User: An exposed methionine sits among charged and aromatic side chains on the strands of my target, the S1 motif domain of transcription elongation factor Spt6 from Schizosaccharomyces pombe. The binder is a nanobody, numbered sequentially along its chain.

Target: DAIVPVNVRRVTNRFVAVKLDCGIDGNIKADEVSDDFIPPPQLLQVGQTVEGVIISLDEANFMVDLSLR

Starting design: QVQLQESGGGLVQAGGSLRLSCAASGHILRIYYMGWFRQAPGKEREFVGAINWSDGSTSYADSVKDRFTISRDNAKNTVYLEMNNLKPEDTAVYYCAALIQNDYPYGDPDGYFYWGQGTQVTVSS

A model of the two together, with the target as the first chain:
């Protein structure tokens, strides 16, 4: 499980869209942002850099799914 | 990764018609729905309609049902919004968006991962 820095691009109540340094898109589902079920807009801001764990690869769409937990 | 580009907006008189296009490019295999949303100044973004990417079925907001039609051209990866009998209250910036996760409702803008930049539609009285 790789840990990588990601830049927060958009935050909704359902997910956080991020960008990896290599330029690919990443998705963090709301329940992967914290253990406490706090909505993502209360925890993260656009432009923020955080470290995430890659939990799956979507090679067909050049995306990764990540967790901050 | 998907890029979306709307086009076709403009000024039209009430009762008129307009067709918007949304060209999708990139890695489009993960799209479950393509949705149309609109936002008038000072108002929240509003669901207009959506098309299921695989089977082409469509759903519409009550306010536009029977006046607006969504269709898709599979060869061009383009979705259209045909708007008929336009009213001043249809004035808004229109956005297309891609839903890439099938467990979110297609009417909720918070579930849409990719968004176009929007195209202005202005309906004069």
């Amino acid at each position: 499980d790789a840990i990588v820095p990601v830049n927060v691009r958009r935050v909704t109540n359902r997910f956080v869209a991020v960008k990896l340094d290599c330029g690919i898109d990443g998705n963090i589902k709301a329940d992967e942002v914290s253990d406490d079920f706090i909505p993502p807009p209360q925890l993260l801001q656009v432009g923020q850099t955080v470290e995430g764990v890659i939990i799956s690869l979507d090679e067909a769409n050049f995306m990764v799914d990540l967790s901050l937990r | 990764q998907v890029q979306l580009q709307e086009s076709g907006g403009g000024l039209v008189q009430a009762g008129g018609s307009l067709r918007l296009s949304c060209a999708a490019s990139g890695h489009i295999l993960r799209i479950y729905y393509m949705g149309w949303f609109r936002q008038a100044p000072g108002k929240e973004r509003e669901f207009v309609g959506a098309i299921n990417w695989s089977d082409g079925s469509t759903s519409y907001a009550d306010s536009v049902k029977d006046r607006f039609t969504i269709s898709r051209d599979n060869a061009k990866n383009t979705v259209y919004l045909e708007m008929n009998n336009l009213k001043p209250e249809d004035t808004a910036v229109y956005y297309c968006a891609a839903l890439i996760q099938n467990d979110y409702p297609y009417g909720d803008p918070d579930g849409y991962f990719y968004w176009g930049q929007g195209t202005q539609v202005t309906v004069s009285s």

How does it sit?

Model: All structures and outcomes here are computed predictions, not measurements. The binder's CDR3 lies across the target from Arg10 and the Thr12 to Arg14 loop to that methionine, Met63. CDR1 meets target Asn61 and Phe62. Each trial is compared with the best design so far.

User: I only have budget for mutations that improve binding. Does p.Tyr104Asp in CDR3 qualify?

Model: It doesn't; predicted binding goes down. Tyr104 lies against target Arg14 and Phe15 and hydrogen-bonds to the Arg14 backbone. Aspartate forms a salt bridge with Arg14 but gives up that hydrogen bond and Phe15. The charge pair apparently cannot replace the ring, despite new CDR1 contacts.

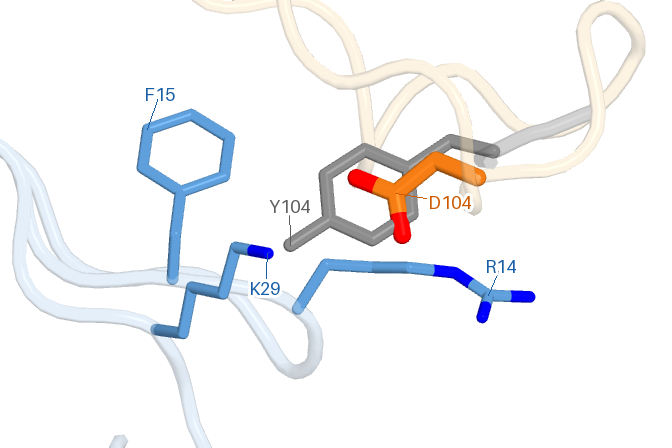
The p.Tyr104Asp site near target Arg14, Phe15 and Lys29, with the old side chain gray, the new one orange and target residues blue. Throughout, dashed lines are the polar contacts of just the one model drawn; the text counts only contacts that most of the models share.

User: Briefly: p.His27Leu in CDR1 and binding?

Model: Little predicted effect, so histidine stays. It touches target Asn61 and Phe62, whereas leucine keeps only Phe62. Either side chain seems able to cover that aromatic ring.

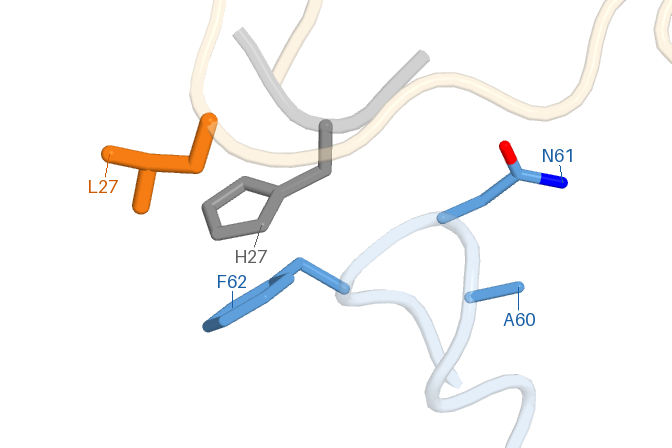
The p.His27Leu site with target Ala60, Asn61 and Phe62.

User: Is p.Tyr112Thr in CDR3 expected to keep, gain or lose binding?

Model: Likely to lose a great deal, and the model finds no reliable bound arrangement. Tyr112 hydrogen-bonds to target Arg10 through its backbone, which threonine also has, so that contact doesn't explain the loss.

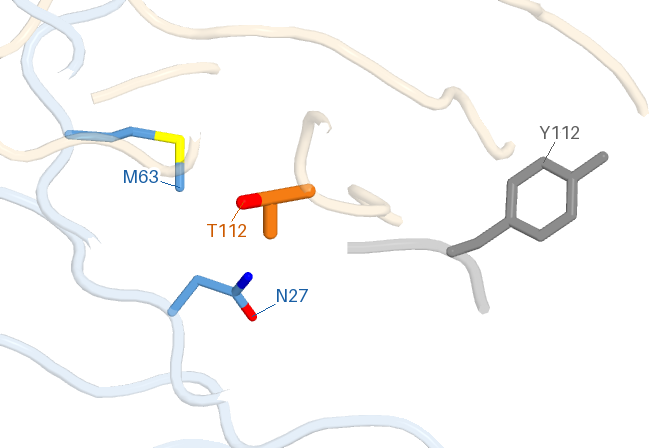
The p.Tyr112Thr variant laid onto the earlier pose, with target Asn27 and Met63.

User: Does p.Arg30Ser in CDR1 earn a place in my budget?

Model: It doesn't; predicted binding is about flat. Serine rests against target Asn61 as arginine does, suggesting the long, charged side chain adds little in this design. Binder Trp115 gains contact with target Arg10, while binder Phe113 loses its backbone hydrogen bond there. Arg30 stays.

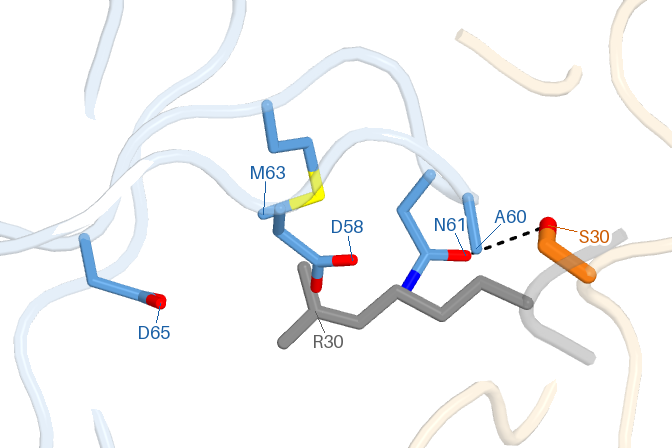
The p.Arg30Ser site with target Asp58, Ala60, Asn61, Met63 and Asp65.

User: What does p.Ile28Gln in CDR1 do to binding?

Model: It improves predicted binding and becomes the best design so far. Ile28 has no consistent target contact, and glutamine only grazes target Ala60 and Asn61. Binder Ile100 also gains contact with Asn61. The benefit may be indirect, with a polar residue letting the loops settle differently.

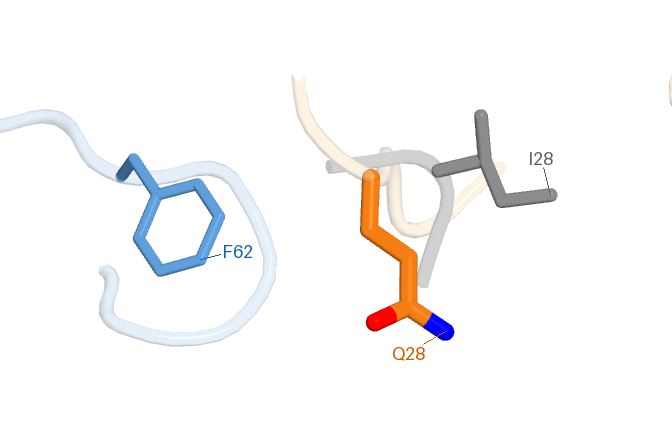
The p.Ile28Gln site with target Phe62.

User: With Gln28 carried forward, should p.Arg30Phe keep, gain or lose binding?

Model: Likely to lose binding. In this design, Arg30 lies against target Ala60 and its backbone hydrogen-bonds to target Asn61. Phenylalanine keeps the bond but loses Ala60, perhaps because a rigid ring cannot follow the surface as a flexible chain does.

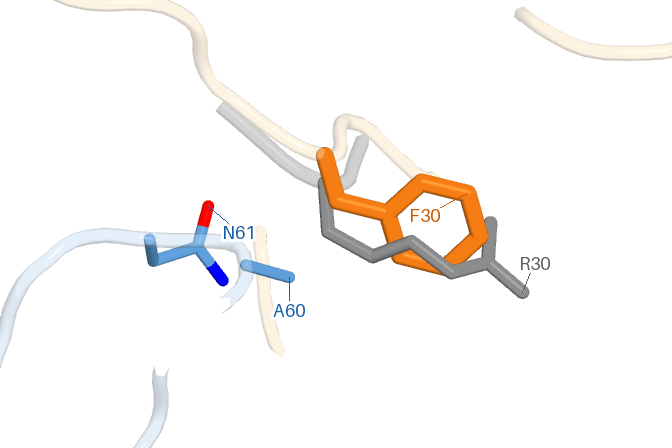
The p.Arg30Phe site with target Ala60 and Asn61.

User: Is p.Tyr114Leu in CDR3 worth funding?

Model: No; predicted binding falls sharply. Tyr114 hydrogen-bonds to target Asp25 and packs against both Asp25 and Met63. Leucine, with no hydroxyl and less reach, merely brushes target Arg10, and binder Tyr104 loses target Phe15. Hydrophobicity alone seems insufficient here.

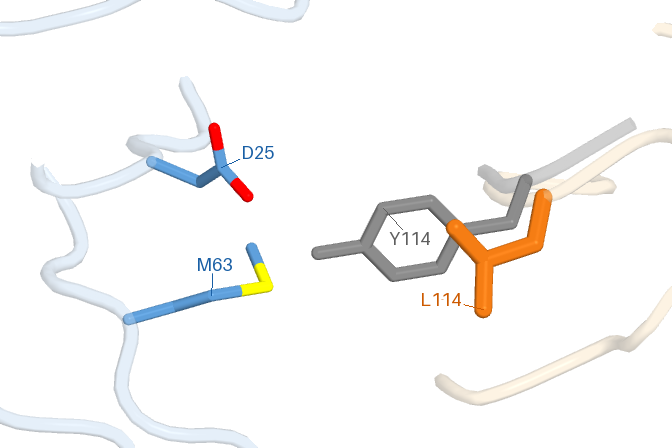
The p.Tyr114Leu site with target Asp25 and Met63.

User: In short, the neighboring p.Phe113Leu and binding?

Model: It severely impairs predicted binding, leaving no dependable pose. Phe113 contacts target Phe15, Ala17, Asp25, Asn27 and Met63, and its backbone bonds to target Arg10. A branched leucine probably cannot cover this patch as a broad, flat ring does.

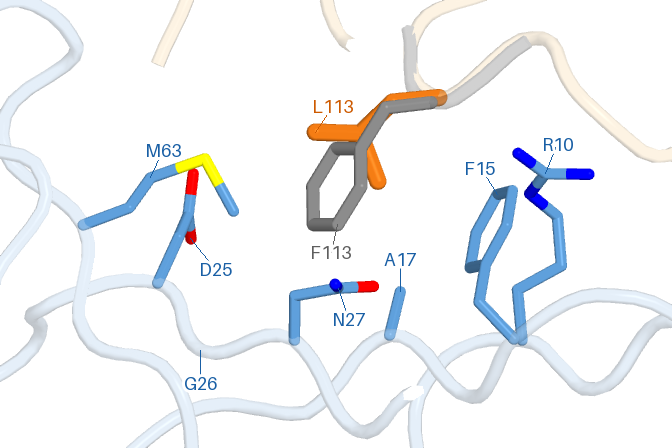
The p.Phe113Leu site with target Arg10, Phe15, Ala17, Asp25, Gly26, Asn27 and Met63.

User: Would p.Arg30Ser keep, gain or lose binding now that Gln28 is present?

Model: Likely to lose binding. Serine still touches target Ala60, but the backbone hydrogen bond to target Asn61 disappears. Arg30 lacked that bond when this mutation was neutral, so its value seems to depend on how the surrounding loop sits.

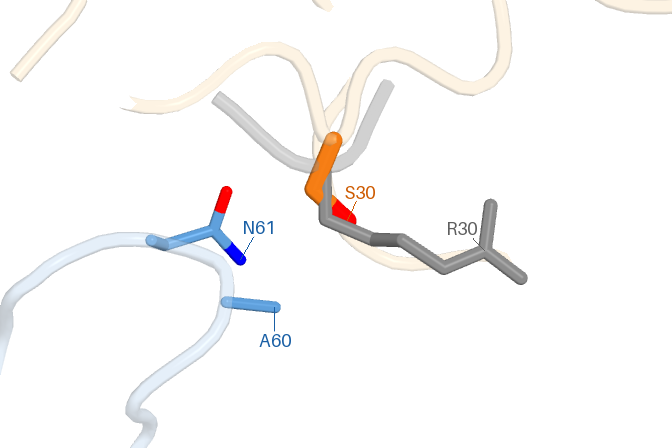
The p.Arg30Ser site with target Ala60 and Asn61.

User: Does p.Tyr112Asp qualify for my budget?

Model: It doesn't; predicted binding drops steeply, with no trustworthy pose. A negative charge might seem suited to a position that bonds to target Arg10, but that bond comes from the binder's backbone. As with threonine, losing the tyrosine side chain may unsettle CDR3.

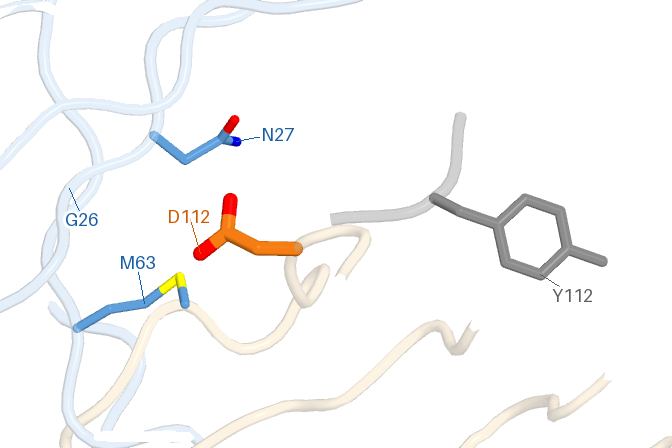
The p.Tyr112Asp variant laid onto the earlier pose, with target Gly26, Asn27 and Met63.

User: Briefly: p.Gln101Lys in CDR3 and binding?

Model: It improves predicted binding and joins Gln28 in the best design so far. Gln101 hydrogen-bonds to target Asn27. Lysine instead lies along Asn27 and forms salt bridges with target Asp58 and Asp65, so its reach and positive charge appear to suit this acidic pair. Binder Ile100 also gains a backbone hydrogen bond to target Asn61, and binder Gln1 bonds to target Lys19.

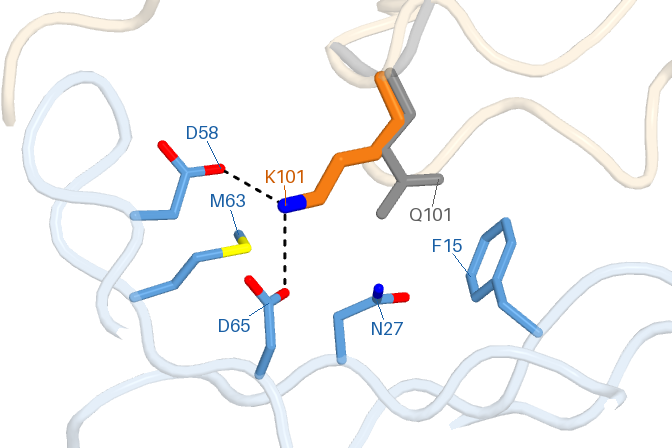
The p.Gln101Lys site with target Phe15, Asn27, Asp58, Met63 and Asp65.

User: On that design, is p.Leu29Trp in CDR1 expected to keep, gain or lose binding?

Model: Likely to lose heavily. Leu29 only skims target Ala60 and Asn61, and tryptophan skims just Ala60. So small a contact change doesn't explain the drop, though the bulky ring might disturb CDR1.

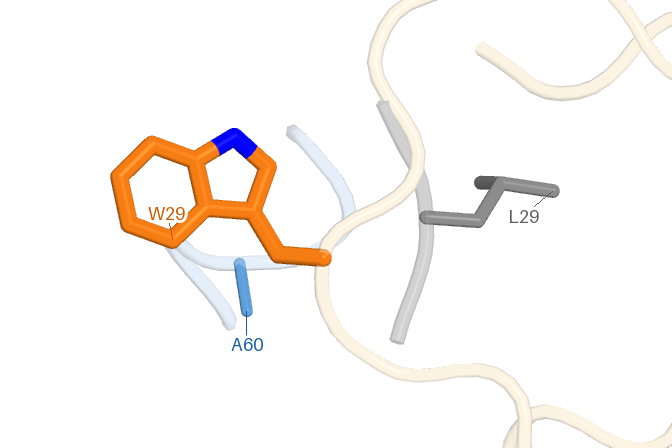
The p.Leu29Trp site with target Ala60, showing the old binder laid onto the new pose.

User: Should I spend anything on p.Tyr112His?

Model: No; predicted binding goes far down, again without a credible pose. Histidine retains a ring, yet fares like threonine and aspartate. The backbone bond to target Arg10 may depend on a loop shape that the larger tyrosine supports.

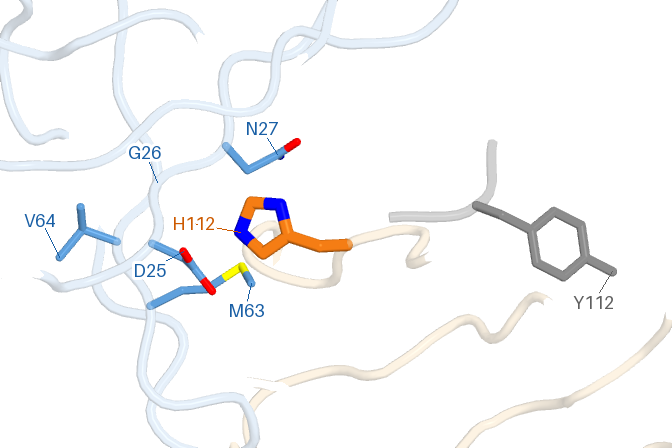
The p.Tyr112His variant laid onto the earlier pose, with target Asp25, Gly26, Asn27, Met63 and Val64.

User: And the effect of p.Tyr114Asn?

Model: It greatly impairs predicted binding. Asparagine can form hydrogen bonds but seems too short, keeping no lasting target contact where tyrosine engages Asp25 and Met63. Binder Ile100 also loses target Met63, and binder Phe113 loses target Asp25. Together with leucine, this suggests a need for both the ring's reach and its polar tip.

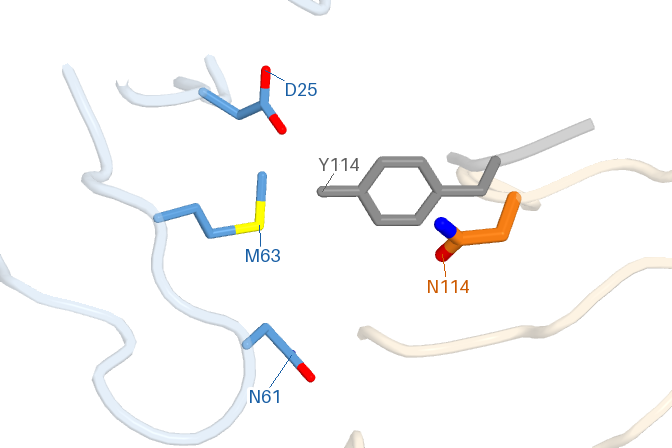
The p.Tyr114Asn site with target Asp25, Asn61 and Met63.

User: Keep, gain or lose for p.Leu29Tyr?

Model: Likely to lose binding, though less than with tryptophan. Tyrosine touches target Ala60 and Asn61 as lightly as leucine does, while binder His27 loses target Phe62. Both aromatic replacements may crowd CDR1 without adding useful interface.

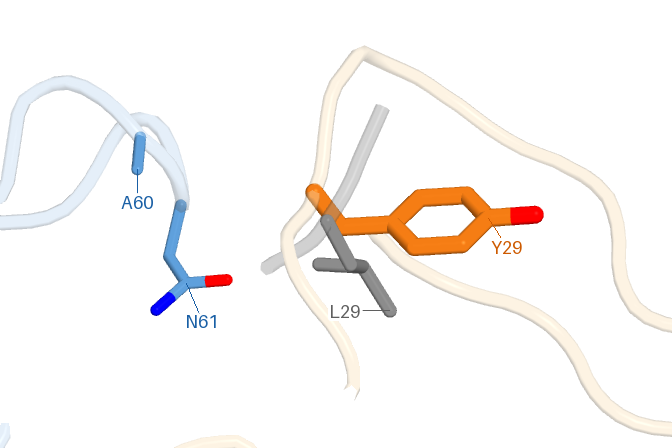
The p.Leu29Tyr site with target Ala60 and Asn61.

User: Does p.Phe113Ser make the cut for funding?

Model: It doesn't; predicted binding plunges, and no convincing pose emerges. The phenylalanine, which now also touches target Gly26, spans the strands from target Phe15 to Met63. A small, polar serine would presumably leave that surface uncovered.

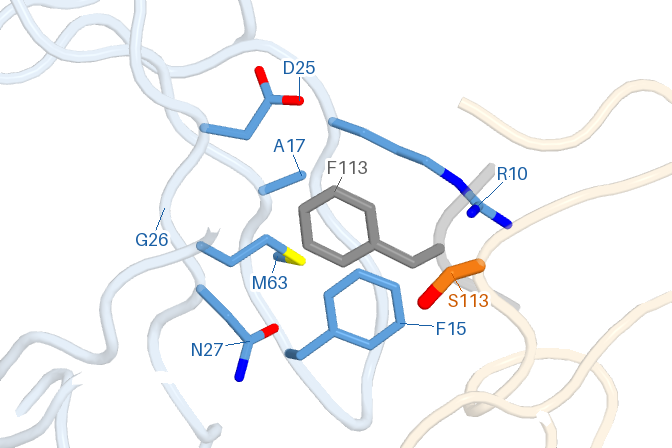
The p.Phe113Ser site with target Arg10, Phe15, Ala17, Asp25, Gly26, Asn27 and Met63.

User: Briefly: p.Tyr104Asp with Gln28 and Lys101 in place?

Model: It impairs predicted binding, as before. Aspartate again gains a salt bridge to target Arg14 at the cost of the Phe15 contact and the hydrogen bond to the Arg14 backbone. Binder Asp108 already pairs with Arg14, so a second acid may add little.

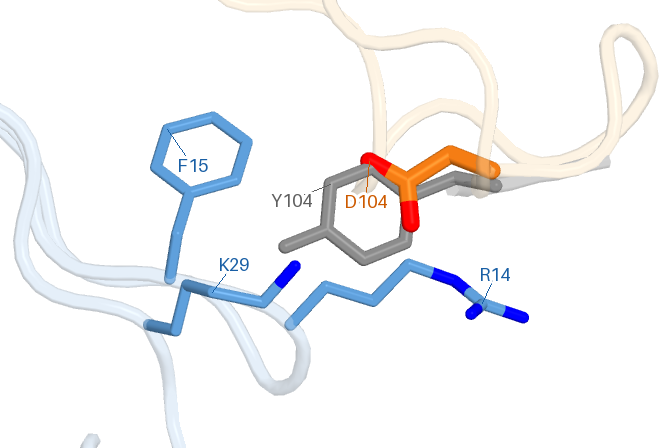
The p.Tyr104Asp site with target Arg14, Phe15 and Lys29.

User: Is p.Asp110Arg in CDR3 expected to keep, gain or lose binding?

Model: Likely to lose a lot, with no reliable placement on the target. Asp110 nestles against target Thr12 and Arg14, bonds to Thr12 through its backbone, and hydrogen-bonds to both the backbone and side chain of target Asn13. Arginine probably breaks this compact network and brings a repelling charge beside Arg14.

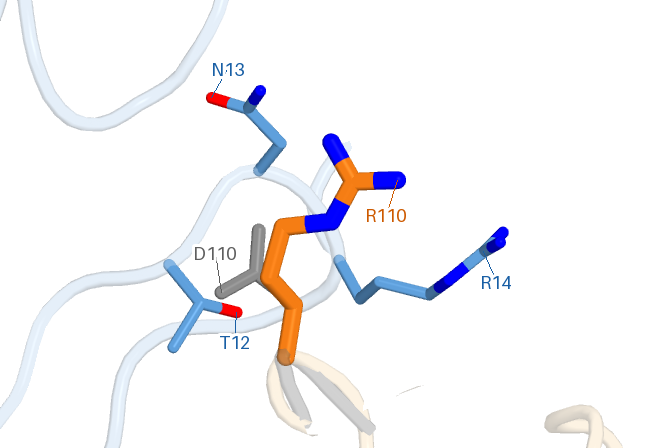
The p.Asp110Arg site with target Thr12, Asn13 and Arg14.

User: Does p.Phe113Ala qualify as an improvement worth paying for?

Model: It doesn't; predicted binding falls drastically, and the pose is uncertain. Alanine removes the ring that covers target Phe15, Ala17, Met63 and their neighbors. Since leucine and serine also fare badly, size and flat shape seem to matter more than simply being nonpolar.

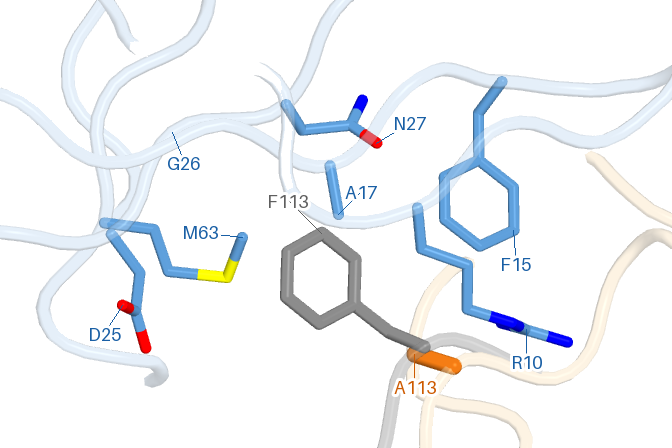
The p.Phe113Ala site with target Arg10, Phe15, Ala17, Asp25, Gly26, Asn27 and Met63.

User: Which design is best overall?

Model: The one carrying p.Ile28Gln and p.Gln101Lys. It is predicted to bind far better than the start, with a confidently modelled interface.

Final design: QVQLQESGGGLVQAGGSLRLSCAASGHQLRIYYMGWFRQAPGKEREFVGAINWSDGSTSYADSVKDRFTISRDNAKNTVYLEMNNLKPEDTAVYYCAALIKNDYPYGDPDGYFYWGQGTQVTVSS

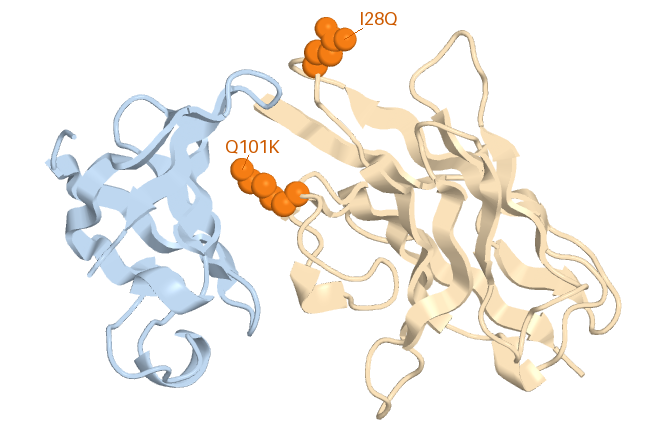
The final complex, with the target pale blue, the binder pale orange, and Gln28 and Lys101 as orange spheres.

User: What does this target want from a binder?

Model: The predictions favor an interface carried by CDR3. Binder Phe113 supplies a broad ring over the target's strands, and Tyr114 reaches target Asp25 and Met63. Tyr112 seems equally necessary, although its contacts don't show why. Smaller replacements at all three are heavily disfavored.

Around that core, they favor a long, positive side chain at binder position 101 for target Asp58 and Asp65, a short acid at 110 for the target's Thr12 to Arg14 loop, and tyrosine at 104 for target Arg14 and Phe15. Avoid arginine at 110, or trading the ring at 104 for a salt bridge.

In CDR1, facing the target's Ala60 to Phe62 stretch, the predictions favor polar Gln28 together with Arg30, tolerate histidine or leucine at 27, and prefer leucine to bulky aromatics at 29.